# Side-chain changes in a minibinder against Pai 1

The target was protease synthase and sporulation negative regulatory protein Pai 1, from Bacillota.

Target sequence: MEKIEIKKMTVSDAELLQTISIETYRDTFGAYNSEELMRIYLDEAYEINKLMKELQNEQSEFYWAMVDGEIAGYLKLNVDQAQSEKMGDHFLEIERIYVRSAFKANGIGSTLMALAIQRAQEQQKEAIWLGVWEHNHPALRFYKKHGFSHHSEHIFYMGDDAQTDYIFVKKINGGEMNE

Starting binder sequence: MKKEEMIKLTFDFLKKFFSDNEEIYKKLEEELDKSEPKDIPRVVVRVFSPYQSQGQQHALLKLIQALLKIIDQ

Modelled complex:
Amino acid sequence: MEKIEIKKMTVSDAELLQTISIETYRDTFGAYNSEELMRIYLDEAYEINKLMKELQNEQSEFYWAMVDGEIAGYLKLNVDQAQSEKMGDHFLEIERIYVRSAFKANGIGSTLMALAIQRAQEQQKEAIWLGVWEHNHPALRFYKKHGFSHHSEHIFYMGDDAQTDYIFVKKINGGEMNE
Amino acid sequence: MKKEEMIKLTFDFLKKFFSDNEEIYKKLEEELDKSEPKDIPRVVVRVFSPYQSQGQQHALLKLIQALLKIIDQ
């Protein structure tokens, strides 16, 4: 098994993060959407100054997973006000967990998940949460394997198109969530 | 007008699908009020993409696709 090195990103990684984020998004959504649509989204969502601000946000953490000096994946973690949902002070969010296709089956996903769990423990968080699309079956299996379960959901409607994005939660250190 | 239709679609969609954070919606309204219709899709992504969970990344694509159809009418 090749050795996986974790490297925390700094603002100097902004251009590389932009490149990898665009690659990730195109790998996921590019085949289903026009180039015009993708360009509009990517130009704004991964605009360089926006990424620099996110990299400097003390409530967010970004990590590379490296194999033999190559980027194999990355992780974005949020706490407090940086979370994409108002889940509260006792949660850590995995906003992005991505493995580049060339590095799948190298244990990158499990390594990044272990890092997320470690960071949640170090910050004394009671739980980790993430969003996941209902039809992303490989991701659903992966999160369930790592002890995540269904917590809540958002249902998307555009005409007759109804899709569900789950919020999955993993409890940390036997923490109990107040109901 | 196209702009008013686009703004209504945007808020109807976002309030049903994303969290009900009043501050973000107030910011979006301010930006859209000063935008031309052709720029609205980009403004929507710029303001709202920071507030997407991992599972919601596809939703903004569906919204801007619908907005582009209004522009092209």
């Amino acid at each position: 098994m090749e050795k996986i090195e974790i490297k925390k990103m700094t603002v100097s990684d902004a251009e590389l993060l932009q490149t990898i984020s665009i690659e990730t998004y195109r790998d996921t959504f590019g085949a289903y959407n026009s180039e015009e649509l993708m360009r509009i989204y990517l130009d704004e969502a991964y605009e360089i100054n926006k990424l620099m601000k996110e990299l400097q946000n003390e409530q967010s953490e970004f990590y590379w997973a490296m194999v033999d000096g190559e980027i194999a994946g990355y992780l974005k973690l949020n706490v407090d006000q940086a979370q994409s949902e108002k889940m509260g002070d006792h949660f850590l969010e995995i906003e992005r967990i991505y493995v580049r296709s060339a590095f799948k089956a190298n244990g990158i996903g499990s390594t990044l998940m272990a890092l997320a769990i470690q960071r949640a423990q170090e910050q004394q968080k009671e739980a980790i949460w993430l969003g996941v699309w209902e039809h992303n079956h490989p991701a659903l299996r992966f999160y369930k394997k790592h002890g995540f379960s269904h917590h809540s959901e958002h249902i998307f409607y555009m005409g007759d198109d109804a899709q569900t994005d789950y919020i999955f939660v993993k409890k940390i250190n036997g923490g109990e969530m107040n109901e | 007008m196209k702009k008013e239709e686009m703004i209504k679609l945007t808020f109807d969609f976002l309030k049903k699908f994303f969290s009900d954070n009043e501050e973000i919606y107030k910011k979006l309204e301010e930006e859209l009020d000063k935008s031309e219709p052709k720029d609205i899709p980009r403004v929507v992504v710029r303001v709202f993409s920071p507030y997407q969970s991992q599972g919601q990344q596809h939703a903004l694509l569906k919204l801007i696709q619908a907005l582009l159809k209004i522009i092209d009418q």

All structures and effects described here were computed, and none was confirmed by experiment.

## Binder helix 4 and neighboring contacts

Step 1 combined N21P, G55Y, Q56R and H58S in the starting design, the initial template, and predicted binding was much weaker. In helix 4, Tyr55 lost the backbone hydrogen bond that glycine had made with target Gly131. Ser58 bonded to target Asp165 but gave up histidine's contacts with Phe29, Trp133 and Gln163. Arg56 gained salt bridges to target Glu85 and Asp165, while loop residue Pro21 made no lasting contact. No single change could be blamed.

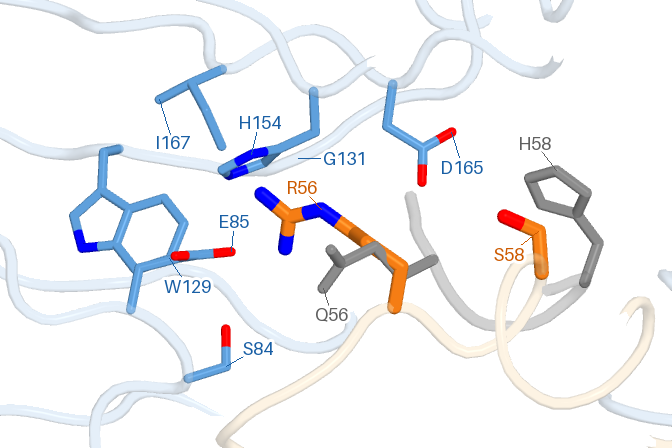
Q56R and H58S near target Glu85, Trp129 and Asp165, with old side chains in gray, new ones in orange and target residues in blue. Each close-up shows one of several predicted models, with close polar atoms joined by dashes; the discussion ignores those that don't recur across predictions.

In step 2, L61V was predicted to destabilize the complex. Binder Leu61 had rested against a hydrophobic patch formed by target Tyr25, Phe29, Leu37, Met38 and Tyr41. The shorter valine no longer reached Phe29 or Met38, which suggested that it underfilled the site.

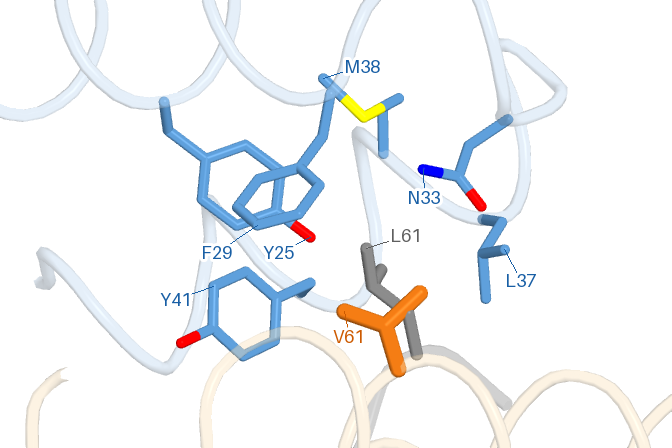
L61V among target Tyr25, Phe29, Leu37, Met38 and Tyr41.

Step 3, L61F, was computed to be strongly unfavorable. The ring touched target Tyr25, Asn33 and Tyr41 but lost Phe29, Leu37 and Met38, and binder Gln57 lost its backbone hydrogen bond to target Tyr25. Since a smaller and a larger side chain both fared worse, the patch appeared to select for leucine's shape as well as its hydrophobicity.

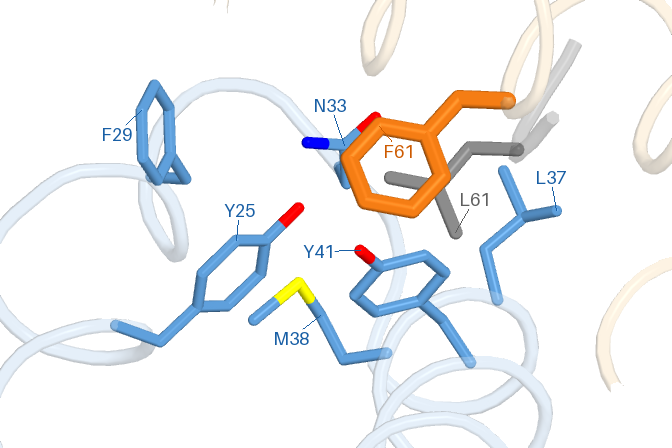
L61F among target Tyr25, Phe29, Asn33, Leu37 and Tyr41.

With V45E, S53L, H58R and L68F, the step 4 variant was expected to be a far weaker binder. It could not be placed reliably on the target, so its contacts were unknown. In the template, Val45 of helix 3 had touched target Tyr41, Glu44 and Ala45, and a glutamate there may have been repelled by Glu44. The variant also replaced the side chains facing target Trp129 (Ser53), Phe29 and Trp133 (His58), and Ile40 (Leu68), leaving the cause open.

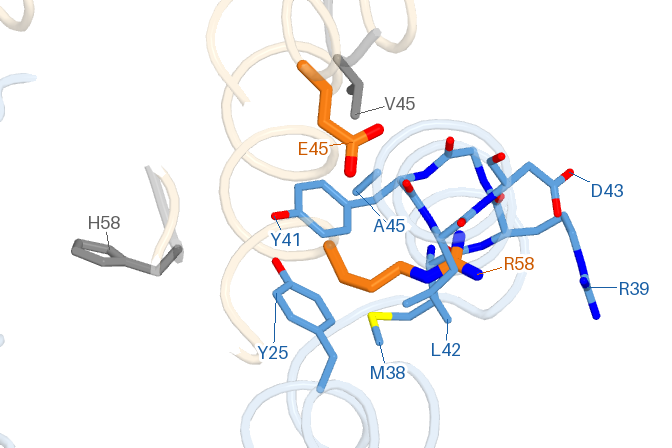
H58R and V45E laid onto the template's pose, with target Tyr25, Tyr41, Asp43 and Ala45.

Q57D, in step 5, left predicted binding essentially unchanged and was not retained. Like glutamine, the aspartate lay against target Tyr25 and Phe29 and kept the backbone hydrogen bond to Tyr25. It added a salt bridge to target Arg96, while binder His58 lost its bond to target Gln163. The gain and loss may have canceled.

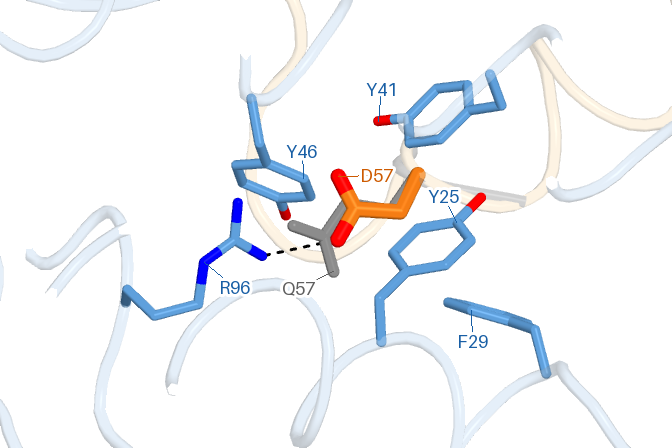
Q57D with target Tyr25, Phe29, Tyr41 and Arg96.

## Helix 3 and the start of helix 4

Step 6 introduced P41F, which was predicted to destabilize the complex severely. Binder Pro41, in helix 3, had only grazed target Ile40, and the variant yielded no dependable binding pose. So slight a contact did not explain the loss. Proline may have helped to shape the helix, or the ring may have lacked room.

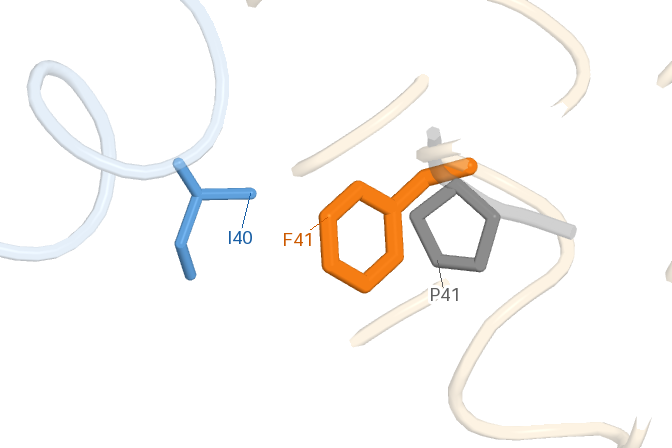
P41F beside target Ile40.

Predicted binding was weaker with G55S in step 7. Serine touched target Gly131 and Asp165, but the backbone-to-backbone hydrogen bond with Gly131 disappeared. Binder Gln54 also lost its bonds to the backbone of target Ile97 and Gly131, and binder Ser53 left target Trp129. Even a small side chain seemed to prevent close approach to the target strand.

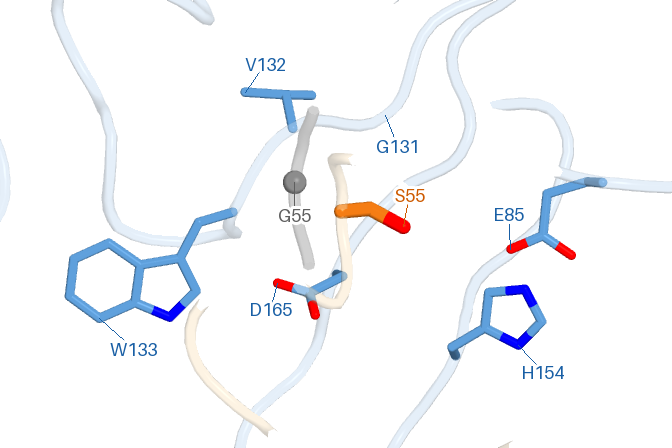
G55S near target Gly131, Val132, Trp133 and Asp165.

G55H, in step 8, was computed to be highly unfavorable. Histidine reached target Trp133 and Asp165, but the same backbone bonds and the Trp129 contact were lost. Serine, histidine and the tyrosine of step 1 had all removed glycine's bond to Gly131, consistent with a site that had no room for a side chain.

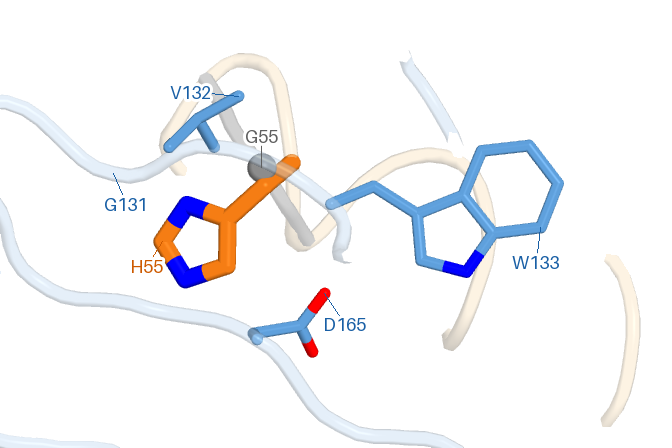
G55H near target Gly131, Trp133 and Asp165.

Step 9 brought together N21Q, R42Y, R46G and K62I, and the result was expected to be a much weaker binder. No trustworthy pose emerged. The changes removed the positive charges that had paired binder Arg42 with target Asp43 and Glu44, Arg46 with Glu44, and Lys62 with Asp161, whereas Asn21 had been peripheral. Lost charge pairing was a plausible cause, although glycine could also have loosened helix 3.

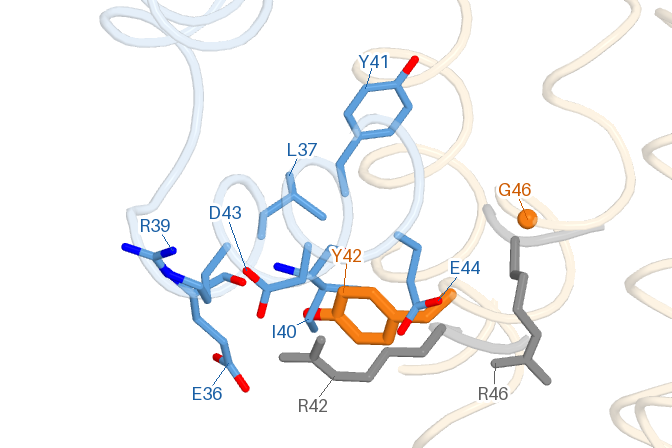
R42Y and R46G laid onto the template's pose, with target Ile40, Asp43 and Glu44.

## Binder position 60 and helix 1

In step 10, L60F was predicted to stabilize the complex, and this variant became the template. Both leucine and phenylalanine, in helix 4, contacted target Tyr41, but the ring probably offered it a broader surface. Binder Arg46 and Ser49 gained hydrogen bonds to target Lys50, and Gln57 gained one to target Tyr25. Losses included the bonds from binder Gln52 to target Tyr41 and from Gln54 to target Ile97, so the benefit may have involved a wider readjustment.

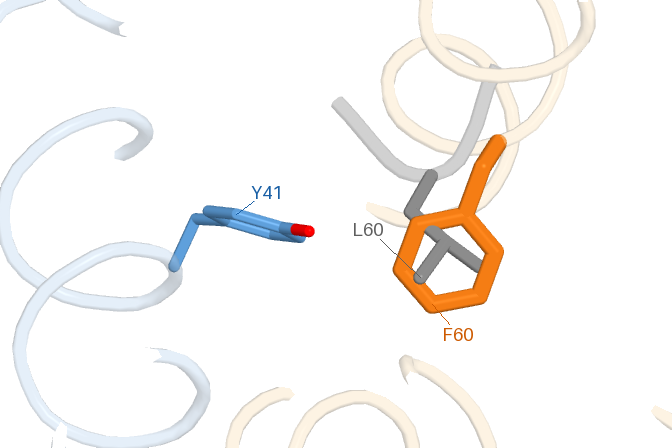
L60F beside target Tyr41.

Step 11, D12E, had no appreciable effect on predicted binding and was not kept. Neither acid at this helix 1 position made a persistent contact with the target. Small shifts elsewhere, such as binder Gln54 settling against target Glu95 and Gly131, brought no net benefit.

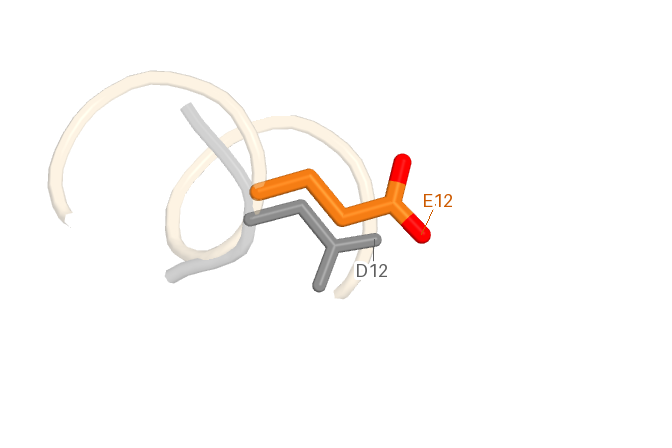
D12E, with no target residue close enough to be drawn.

With F60K in step 12, predicted binding was far weaker. Lysine still touched target Tyr41, but the hydrogen bonds from binder Arg46 and Ser49 to target Lys50 were lost. The order of phenylalanine, then leucine, then lysine suggested that this site rewarded nonpolar surface and accommodated a flexible, charged side chain poorly.

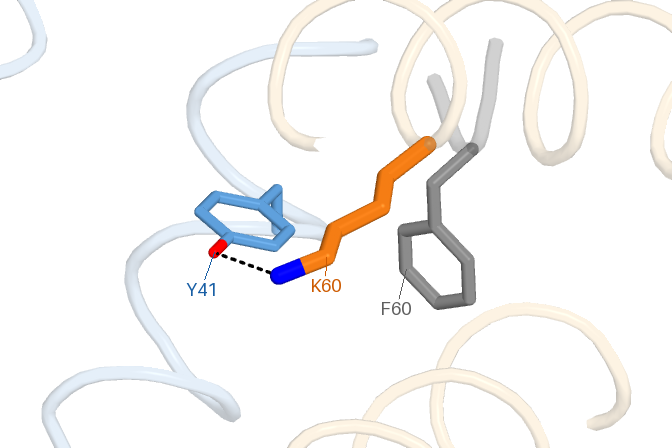
F60K beside target Tyr41.

K16V was computed to be roughly neutral in step 13, so the template stayed as it was. Binder Lys16, in helix 1, had no stable partner, whereas valine lay against target His154 and Phe156 and formed a backbone hydrogen bond with His154. Binder Phe13 moved from target Met158 to Phe156. New contacts alone were thus no guarantee of improvement.

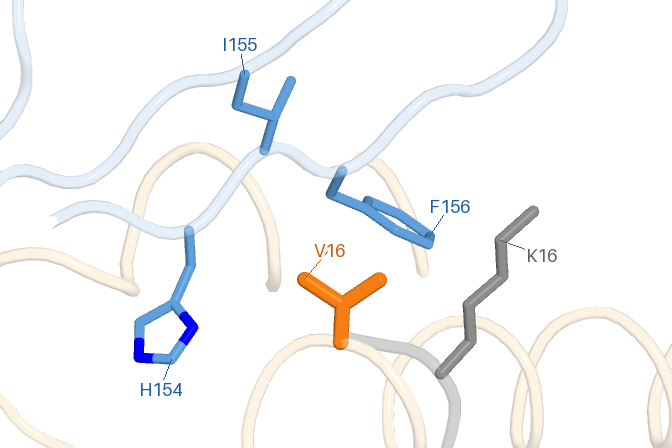
K16V with target His154, Ile155 and Phe156.

## Contacts across the helices and loops

Step 14 combined P41Q, R42M, L63G and L68F and was predicted to destabilize the complex greatly. The binder shifted on the target. Gln41 met target Leu37, and Met42 touched Glu36 and Ile40 without arginine's salt bridges to Asp43 and Glu44. Binder Arg46 also lost its pairing with Glu44. In helix 4, Phe68 lost leucine's contacts with target Glu36, Leu37 and Ile40, while position 63 stayed marginal to Met158. These effects could not be separated.

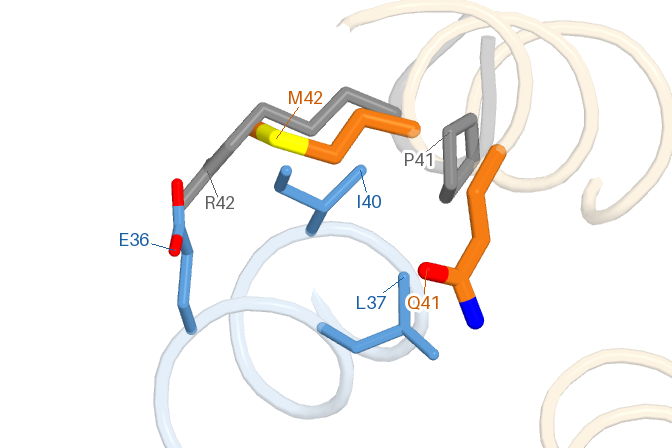
R42M and P41Q near target Glu36, Leu37 and Ile40, with the old binder laid onto the new pose.

The step 15 variant, carrying K16V, F17Y, Y25K and S53N, was expected to be a stronger binder and became the template. Val16 again met target His154 and Phe156. Tyr17 exchanged phenylalanine's contacts with target Ile155, Phe156 and Tyr157 for His154 and Asp165, hydrogen bonding to the latter. In the loop before helix 4, Asn53 bonded to target Ser84 and Glu85, where serine had bonded to Ser84 and touched Trp129. Binder position 25, in helix 2, remained out of steady contact. Because K16V alone had been neutral, the new polar contacts were plausible contributors, but neither was tested separately.

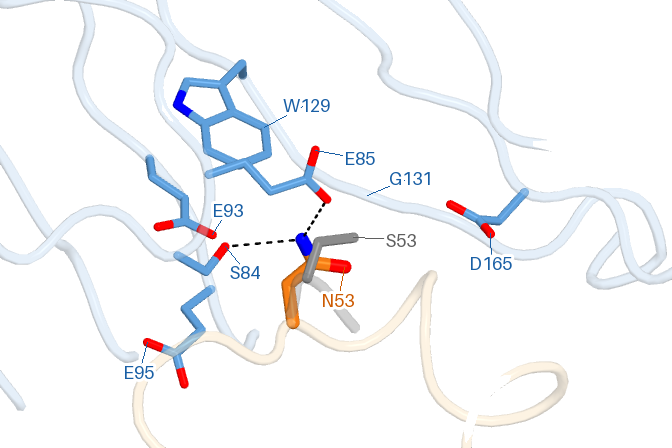
S53N among target Ser84, Glu85, Trp129 and Asp165.

Together, F13Y, R42N, Q56K and K62T were computed to be unfavorable in step 16, and were not adopted. Tyr13 extended its contact from target Phe156 to Tyr157 and Met158, and Lys56 turned a hydrogen bond with target Glu85 into a salt bridge. However, Asn42 replaced the salt bridges to target Asp43 and Glu44 with a hydrogen bond to Glu44, and Thr62 bonded to target Tyr32 instead of pairing with Asp161. Binder Tyr17 also lost target Asp165. The losses apparently outweighed the gains.

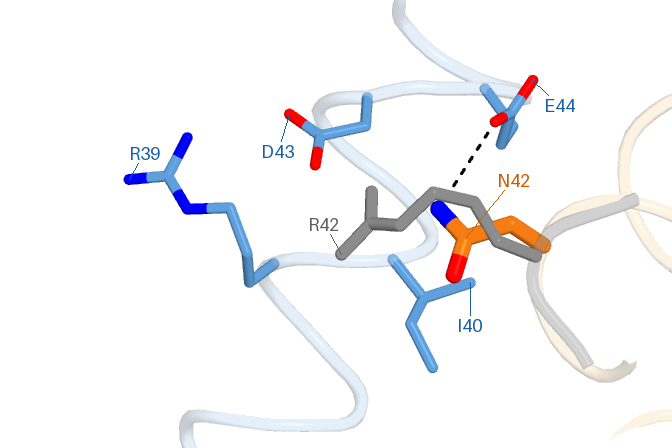
R42N near target Arg39, Ile40, Asp43 and Glu44.

## The interface as a whole

The best design was that of step 15, with K16V, F17Y, Y25K, S53N and L60F. Its interface was modeled with confidence, and its predicted binding was much stronger than that of the starting design.

Final binder sequence: MKKEEMIKLTFDFLKVYFSDNEEIKKKLEEELDKSEPKDIPRVVVRVFSPYQNQGQQHAFLKLIQALLKIIDQ

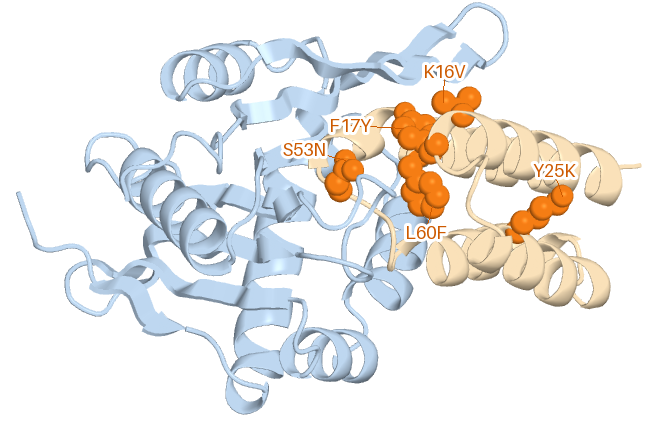
The whole final complex, with the target in pale blue, the binder in pale orange and side chains that differ from the start as orange spheres.

The clearest preferences lay in binder helix 4. The predictions favored glycine at position 55 against target Gly131, leucine at 61 against Tyr25 and Phe29, and phenylalanine at 60 against Tyr41. Binder Gln54 bonded to target Gly131 and Tyr143, His58 lay against Phe29 and Trp133, and Leu68 covered Leu37 and Ile40, though none was varied alone. Position 57 accepted glutamine or aspartate.

Evidence elsewhere came mostly from combined changes. It favored positive side chains at binder positions 42, 46 and 62, facing target Asp43, Glu44 and Asp161, and hydrogen-bonding ones at 17 and 53, facing Asp165 and the Ser84–Glu85 loop. Nonpolar residues at 13 and 16 covered target Phe156, although valine at 16 gave no benefit alone.

The predictions argued against adding a side chain at binder position 55, replacing Leu61 with valine or phenylalanine, and placing lysine at 60 or phenylalanine at 41. Less certainly, they disfavored removing the positive charges that faced the target's acidic residues.